The target is a putative endonuclease, or possibly one domain of it. The site considered here spans helices, strands and nearby loops, and mixes charged side chains with hydrophobic ones.

Target sequence: MDKNKEEREVIKNNKTDDLHYIYMVECSDGSLYTGYTTDVERRLEEHNAGQGAKYTRGRIPVKLRHQESFKNRSQAQKREYEIKQLPRRKKEELID

The starting binder was this nanobody (VHH): EVQLVESGGGVVQPGGSLRLSCAASGFTFDIFTMSWVRQAPGKGPEWVSSIFGVDGTQLYADSVKGRFTISRDNSKNTLYLQMNSLRPEDTALYYCAKEMPLLGKGAYSSQGTLVTVSS

Structure prediction before any mutation:
């Protein structure tokens, strides 16, 4: 982790643990795929085992390039929708 | 490097208003979700509000809905929090953050800006 030169834990959710994520992966053909999950590591393993989304099955291995966390599914899915509407060049800005 | 600089804090009476600003640099501001977080004395940090970069969707903690308004000006790389109807329990150090920093991912605290609501 070094996307912000120094990452510090700013906030801890004092409740367990229904964290919700969006993530963006780079596929083997260089394309970008955005998804939602409650467990990013497990979801990447599913993709790379060929058990992920239809889009990624012919484009493994995938590599994690971006993720964001949210308090609930609704918030995460709103952001997922926003990112999916972006052109490639704007999506690339999230990576760096 | 990512830099976030908060300003606009101060001392106000209950019922008063303040507007916080956060000047951002070192990253492509307009694509990232930006957030406000606060930490009251003796308490853990609490997420307050977030705003999406492109479509401007606004999210609020229940404790501030209807009183606080988050906004951003992408042309100035600046995030805002308009705080109205302030209460003593809003007293806290307020930070802006890049993204929604739950579980260790997010912008680095600058020093924050202190808001004190007292008579």
């Amino acid at each position: 982790m070094d996307k912000n030169k120094e990452e510090r834990e700013v906030i801890k959710n004092n409740k367990t643990d229904d964290l919700h994520y969006i993530y963006m992966v780079e596929c083997s053909d260089g394309s970008l795929y955005t998804g939602y999950t409650t467990d990013v590591e497990r979801r990447l393993e599913e993709h790379n085992a060929g058990q992920g989304a239809k889009y990624t099955r012919g484009r493994i291995p995938v590599k994690l390039r971006h993720q964001e966390s949210f308090k609930n599914r609704s918030q995460a899915q709103k952001r997922e929708y926003e990112i999916k509407q972006l052109p490639r060049r704007k999506k690339e800005e999230l990576i760096d | 490097e990512v830099q976030l600089v908060e300003s606009g804090g101060g001392v106000v009476q209950p019922g008063g208003s303040l507007r916080l600003s956060c000047a951002a640099s070192g990253f492509t501001f307009d694509i990232f979700t930006m957030s406000w977080v606060r930490q009251a004395p003796g308490k853990g940090p609490e997420w307050v509000s977030s705003i999406f970069g492109v479509d401007g969707t606004q999210l609020y903690a229940d404790s501030v809905k209807g009183r606080f308004t988050i906004s951003r000006d992408n042309s100035k790389n600046t995030l805002y929090l308009q705080m109205n109807s302030l209460r003593p329990e809003d007293t806290a150090l307020y930070y802006c953050a890049k993204e929604m920093p739950l579980l260790g991912k997010g912008a680095y605290s600058s020093q924050g800006t202190l808001v004190t609501v007292s008579s």

All structures and binding outcomes here were computed, and none was measured. Numbering runs sequentially along each chain, not by an antibody scheme. Edited residues are always the binder's, and the partners they touch are the target's. The parent sequence means the best design going into a trial.

Trial 1 changed phenylalanine 52 to valine and glycine 53 to proline. Phe52 lay against the target's helical Lys78, Arg79 and Glu82, while Gly53 grazed the latter two. Following these edits, the binder was predicted to bind more weakly. No reliable pose emerged, perhaps because valine covered less of the helix or proline distorted the binder's loop.

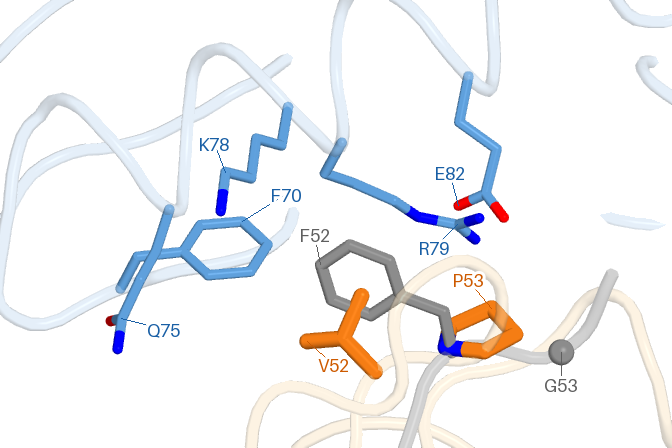
Phenylalanine 52 to valine and glycine 53 to proline are shown near Lys78, Arg79 and Glu82, with old side chains gray, new ones orange and target residues blue. In every panel, a dashed line is a polar contact in that particular model; the text goes by what most predictions agree on, which may be fewer bonds.

Trial 2 changed phenylalanine 32 to tyrosine and leucine 102 to phenylalanine. Phe32 touched target Leu94, and Leu102 sat against Leu19, Ser69, Phe70 and Lys71. My read of the prediction was probably no real difference. Tyr32 added a hydrogen bond to the Glu93 backbone, while Phe102 reached Ile11 but lost a backbone hydrogen bond to Ser69. Both kept the original packing, which may explain the tie.

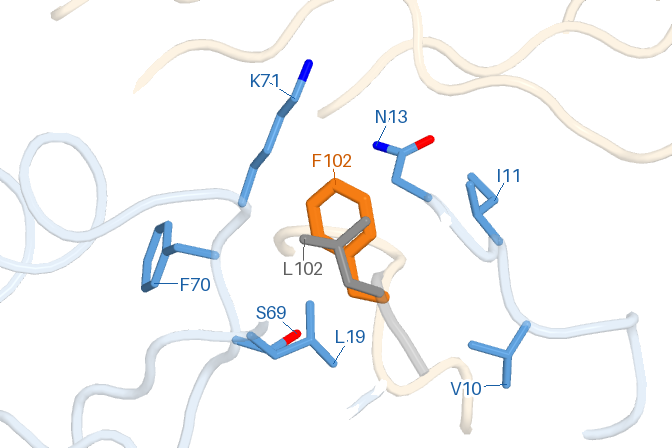
Leucine 102 to phenylalanine is shown with target Leu19, Ser69, Phe70 and Lys71.

Trial 3 changed phenylalanine 52 to histidine and valine 54 to lysine. Near Phe52 on the target helix, Val54 touched Glu82 and Leu86 and made a backbone hydrogen bond to Glu82. When evaluated, this binder was predicted to bind more weakly than the parent sequence. It found no dependable pose, so any attraction between lysine and Glu82 apparently could not replace the hydrophobic packing.

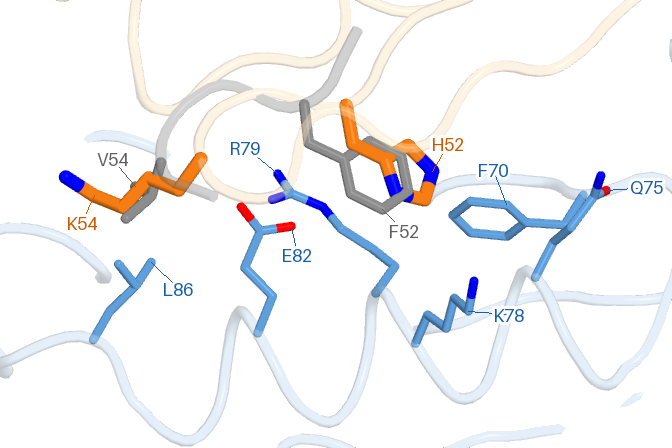
Phenylalanine 52 to histidine and valine 54 to lysine are shown with target Arg79, Glu82 and Leu86.

Trial 4 changed proline 101 to leucine, where the proline had rested on target Val10. The predicted effect on binding was neutral. Leu101 had no lasting partner and some packing elsewhere disappeared, although binder Phe52 gained target Phe70. The Val10 contact therefore seemed dispensable. The starting design remained the parent sequence.

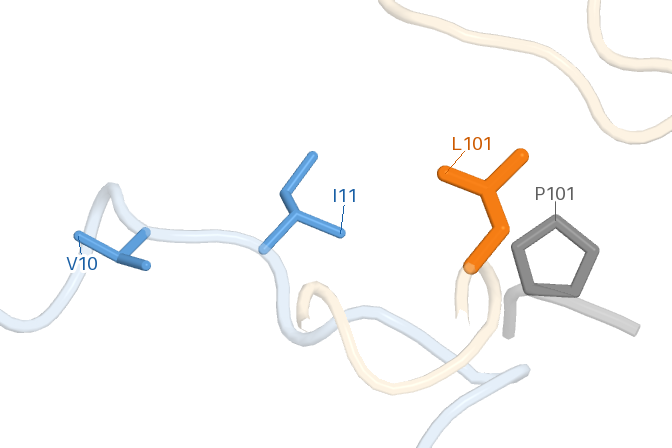
Proline 101 to leucine is shown with target Val10 and Ile11.

Trial 5 changed threonine 28 to lysine and glycine 104 to proline. Thr28 leaned on target Glu93, and Gly104 only brushed Glu7 and Arg8. With these edits, the binder was predicted to grip better, and both were carried forward. Lys28 still touched Glu93 without forming a salt bridge, while Pro104 met Lys12. Proline may have stiffened the binder's long loop, but neither edit was tested alone.

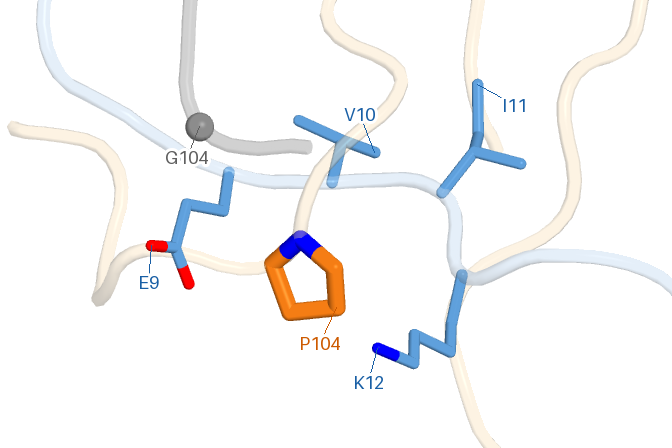
Glycine 104 to proline is shown near target Ile11 and Lys12, with the old binder laid onto the new pose.

Trial 6 changed lysine 28 back to threonine and threonine 33 to leucine. Lys28 touched target Glu93, while Thr33 now hardly reached Glu68 and Arg79. Following these edits, predicted binding was far stronger, and this became the parent sequence. Thr28 hydrogen-bonded to Glu93, Leu33 settled against Phe70, and binder Asp55 gained a salt bridge to target Lys78. Leucine plausibly suited the aromatic ring better than a small polar residue, though the credit belongs to the pair.

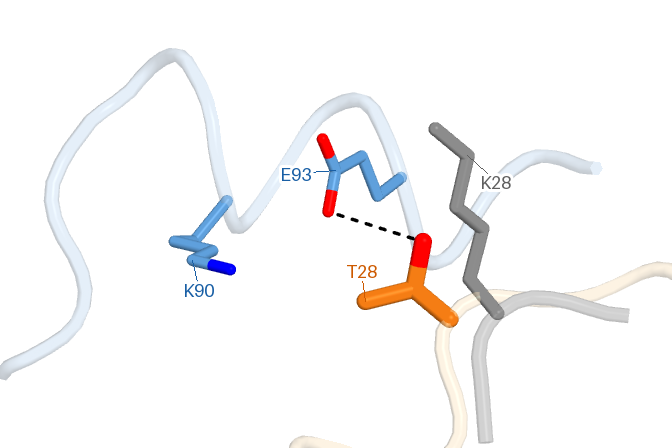
Lysine 28 to threonine is shown with target Lys90 and Glu93.

Trial 7 changed threonine 28 to histidine and phenylalanine 52 to isoleucine. Thr28 had hydrogen-bonded to target Glu93, and Phe52 had covered Lys78 and Arg79. I read this prediction as probably a large loss in affinity. His28 kept contact without the hydrogen bond, Ile52 only skimmed the helix, and the salt bridge to Lys78 vanished. A branched side chain may have been a poor substitute for a flat ring.

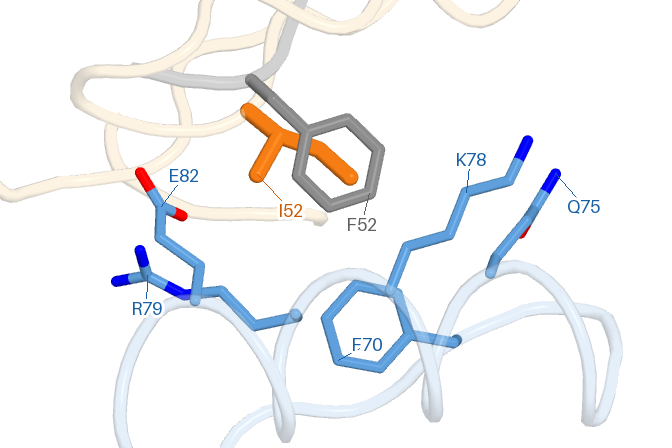
Phenylalanine 52 to isoleucine is shown with target Gln75, Lys78, Arg79 and Glu82.

Trial 8 changed phenylalanine 52 to asparagine and leucine 102 to phenylalanine, at the contacts with target Lys78 and Arg79 and with the Phe70 patch, respectively. On evaluation, predicted binding was far weaker than for the parent sequence. No credible pose was found. Since Phe102 had been tolerated in trial 2, losing the ring at 52 was the likelier cause.

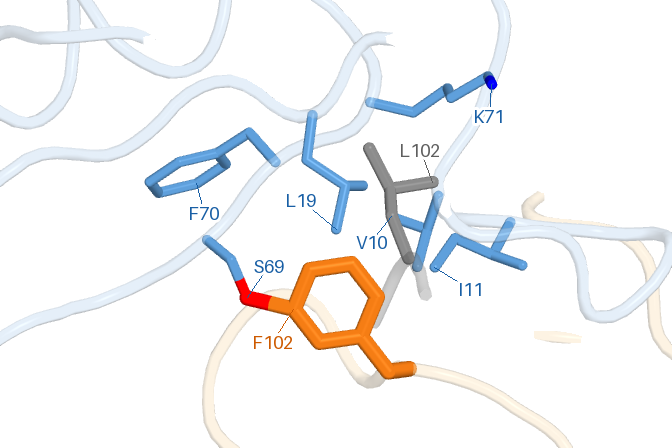
Leucine 102 to phenylalanine is shown beside target Leu19, Phe70 and Lys71.

Trial 9 changed isoleucine 31 to phenylalanine and glutamate 99 to arginine. Ile31 nestled among target Lys90, Glu93 and Leu94, with a backbone hydrogen bond to Arg79, while Glu99 sat against the like-charged Glu68. For binding, the pair was computed to be strongly unfavorable. There was no trustworthy pose to inspect, but phenylalanine may have been too bulky for the space at 31.

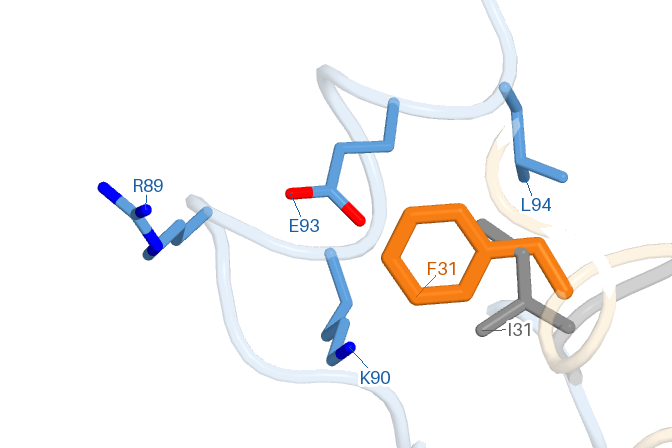
Isoleucine 31 to phenylalanine is shown near target Lys90, Glu93 and Leu94, with the variant laid onto the earlier pose.

Trial 10 changed isoleucine 31 to asparagine and lysine 98 to histidine. Ile31 occupied that same niche, whereas Lys98 scarcely touched target Asp96. With these edits, the modelled grip was far worse. The binder could not be placed reliably, and I suspect the polar asparagine, since Ile31 had more contact to lose.

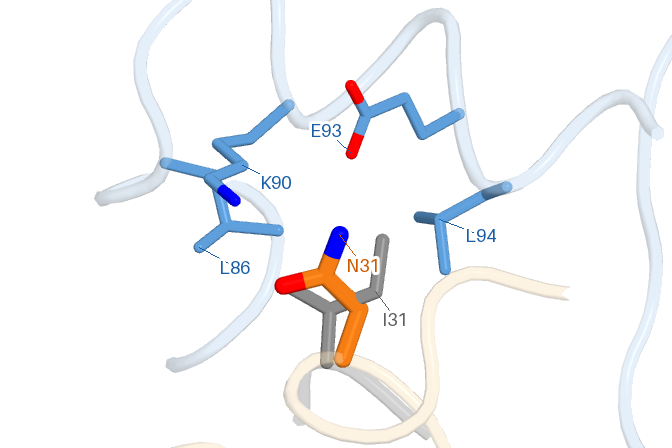
Isoleucine 31 to asparagine is shown near target Leu86, Lys90 and Leu94, with the variant laid onto the earlier pose.

Trial 11 changed phenylalanine 32 to tyrosine and valine 54 to isoleucine, at contacts with target Leu94 and Glu82, respectively. Following these edits, the binder was expected to bind about as strongly as before, and neither was kept. Both conservative replacements retained their packing, which apparently sufficed even without position 54's backbone hydrogen bond.

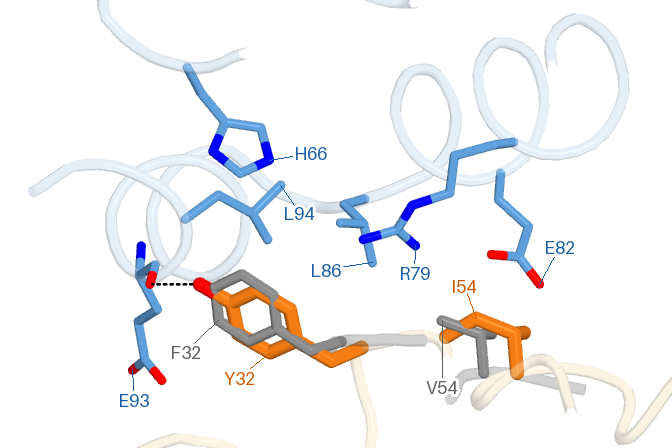
Phenylalanine 32 to tyrosine and valine 54 to isoleucine are shown with target Glu82 and Leu94.

Trial 12 changed methionine 100 to serine and proline 101 to leucine. Met100 lay across target Phe70 and Lys71, and Pro101 touched Val10. My reading of the model was probably a large loss in affinity. The pose shifted, leaving Ser100 without a stable partner and Leu101 against Ser69 and Phe70. Leu101 alone had been neutral in an earlier parent sequence, which pointed to the missing methionine.

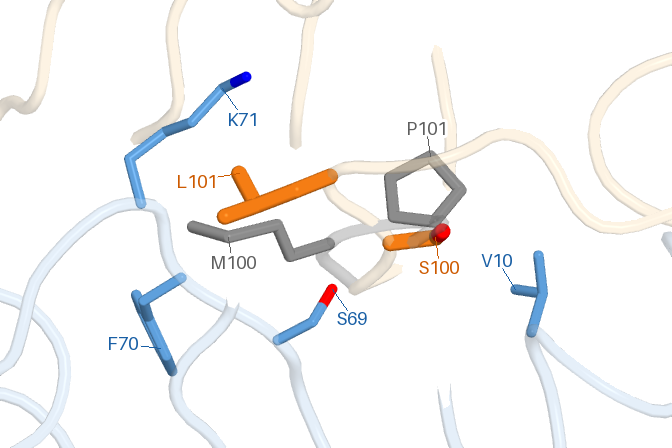
Methionine 100 to serine and proline 101 to leucine are shown near target Val10, Phe70 and Lys71, with the old binder laid onto the new pose.

Trial 13 changed glycine 53 to alanine, where the glycine had only grazed target Glu82. Once evaluated, this binder was predicted to bind more strongly than the parent sequence, and it took over that role. Ala53 made a backbone hydrogen bond to Glu82, binder Phe52 extended onto Gln75 and Glu82, and binder Ile31 reached Leu86. The methyl group probably steadied the loop in a shape that fitted the helix.

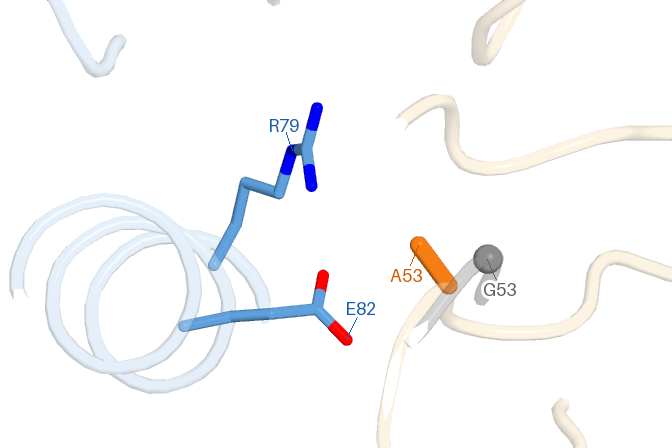
Glycine 53 to alanine is shown with target Arg79 and Glu82.

Trial 14 changed methionine 100 to tyrosine, at the contact with target Phe70 and Lys71. The computed effect on binding was unfavorable. Tyr100 kept Phe70 but lost Lys71, suggesting that a rigid ring followed this surface less well than a flexible chain.

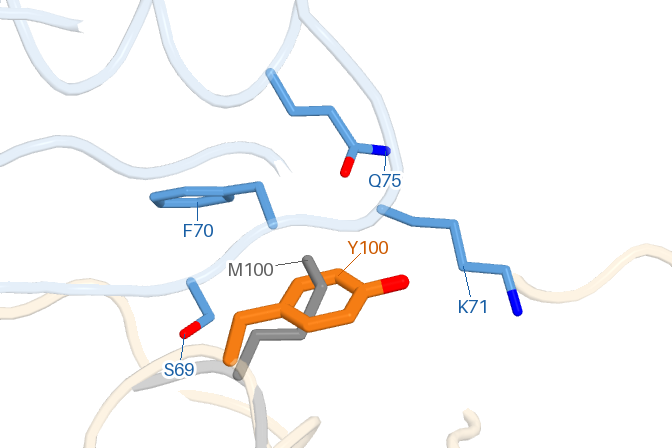
Methionine 100 to tyrosine is shown near target Phe70 and Lys71, with the old binder laid onto the new pose.

Trial 15 changed alanine 53 to glycine and methionine 100 to asparagine. Ala53 had bonded to target Glu82, and Met100 had spanned Phe70 and Lys71. With these edits, the predicted grip was far worse. The pose moved, Gly53 lost that bond, and Asn100 hydrogen-bonded to the Ser69 backbone in place of the packing. Undoing trial 13 and removing a hydrophobic contact probably both hurt.

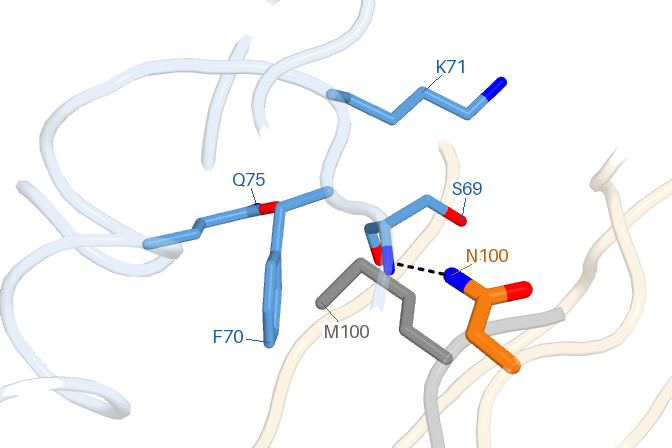
Methionine 100 to asparagine is shown with target Ser69, Phe70 and Lys71.

Trial 16 changed phenylalanine 52 to proline and leucine 102 to serine. Phe52 covered target Gln75, Lys78, Arg79 and Glu82, while Leu102 covered Leu19 and Ser69 through Lys71. Following these edits, the binder was predicted to bind far more weakly. No convincing pose remained, plausibly because both patches lost their packing at once.

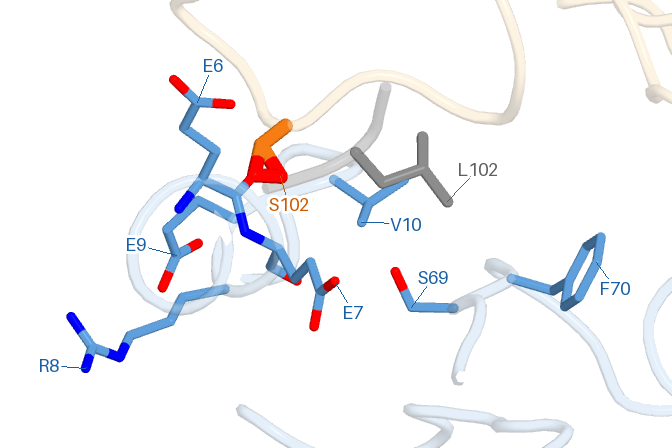
Leucine 102 to serine is shown with target Val10, Ser69 and Phe70.

Trial 17 changed aspartate 55 to alanine and leucine 102 to glutamine. Asp55 formed a salt bridge with target Lys78 near the like-charged Glu82, and Leu102 sat on the Phe70 patch. My take on the prediction was probably a loss in affinity. In a shifted pose, Ala55 merely brushed Glu82, and Gln102 held only Ser69, with a hydrogen bond. Either the lost bridge or the reduced packing could have been responsible.

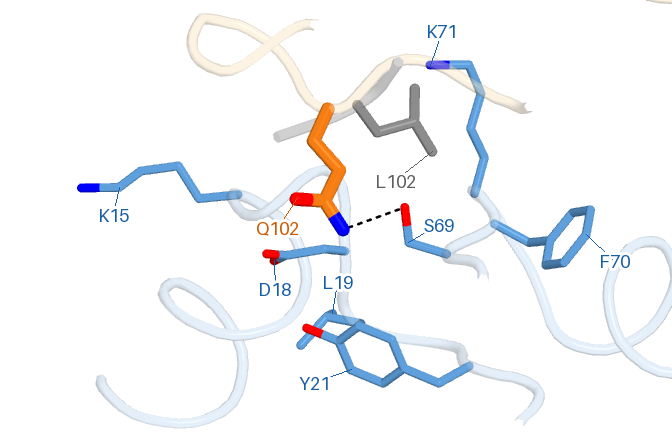
Leucine 102 to glutamine is shown with target Leu19, Ser69 and Phe70.

Trial 18 changed aspartate 30 to glutamate and alanine 53 to histidine. Asp30 had a salt bridge to target Lys90, and Ala53 its backbone bond to Glu82. In the evaluation, modelled binding was weaker than for the parent sequence. Both interactions survived, His53 added packing on Glu82, and binder Lys98 gained a salt bridge to Asp96, so the contacts did not explain the loss.

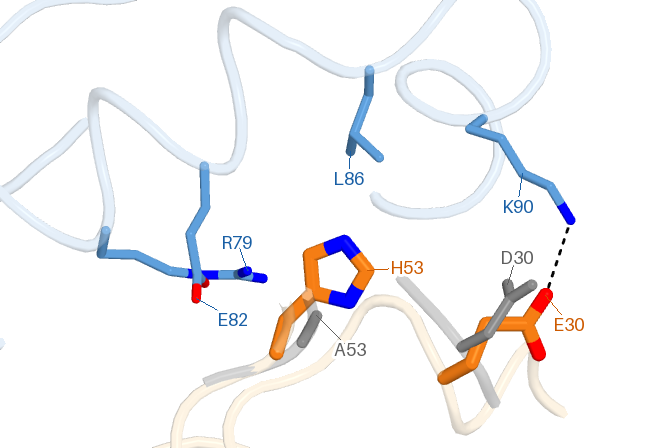
Aspartate 30 to glutamate and alanine 53 to histidine are shown with target Glu82 and Lys90.

Trial 19 changed phenylalanine 32 to threonine and glutamate 99 to arginine, at contacts with target Leu94 and Glu68, respectively. The pair had no real effect on predicted binding and was not kept. Thr32 lost Leu94, while Arg99 stayed against Glu68 and formed a salt bridge with Asp96, so the changes may have cancelled. Tolerance of Arg99 here also made Phe31 the likelier culprit in trial 9.

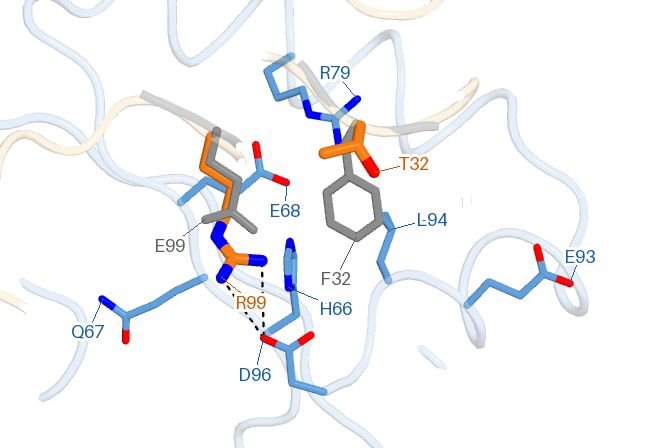
Phenylalanine 32 to threonine and glutamate 99 to arginine are shown with target Glu68, Leu94 and Asp96.

The best design overall came from trial 13 and was predicted to bind far better than the start. It carried threonine 33 to leucine, glycine 53 to alanine and glycine 104 to proline.

Final sequence: EVQLVESGGGVVQPGGSLRLSCAASGFTFDIFLMSWVRQAPGKGPEWVSSIFAVDGTQLYADSVKGRFTISRDNSKNTLYLQMNSLRPEDTALYYCAKEMPLLPKGAYSSQGTLVTVSS

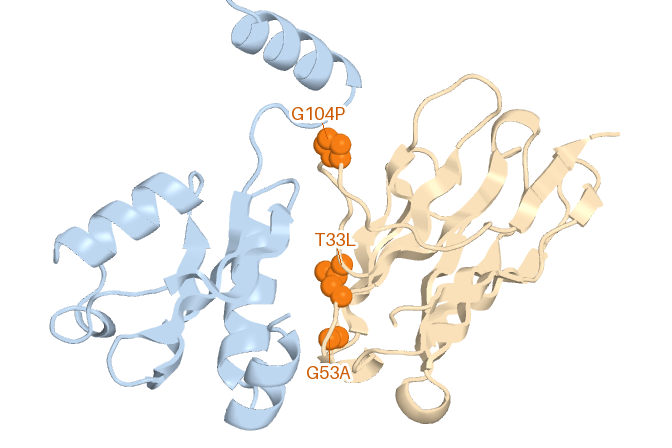
The whole final complex is shown with the target pale blue, the binder pale orange and side chains that differ from the start as orange spheres.

The predictions favored a binder with hydrophobic side chains on both the target's helices and its Phe70 patch. On the helices, that meant binder Phe52 across Gln75, Lys78, Arg79 and Glu82, a small alanine beside it at 53, and Ile31 among Leu86, Lys90, Glu93 and Leu94. Around Phe70, it meant Leu33, a flexible Met100 and a large nonpolar residue at 102. Binder Thr28, Asp30 and Asp55 supplied polar links to target Glu93, Lys90 and Lys78, respectively. Pro104 came from a favorable pair, though it made no steady contact in the final model.

Binder positions 32, 54, 99 and 101 tolerated some substitutions. The predictions argued against replacing Phe52 or Ile31, although those were only edited in pairs, and against tyrosine at 100 or polar side chains at 100 and 102, even when they offered a new hydrogen bond.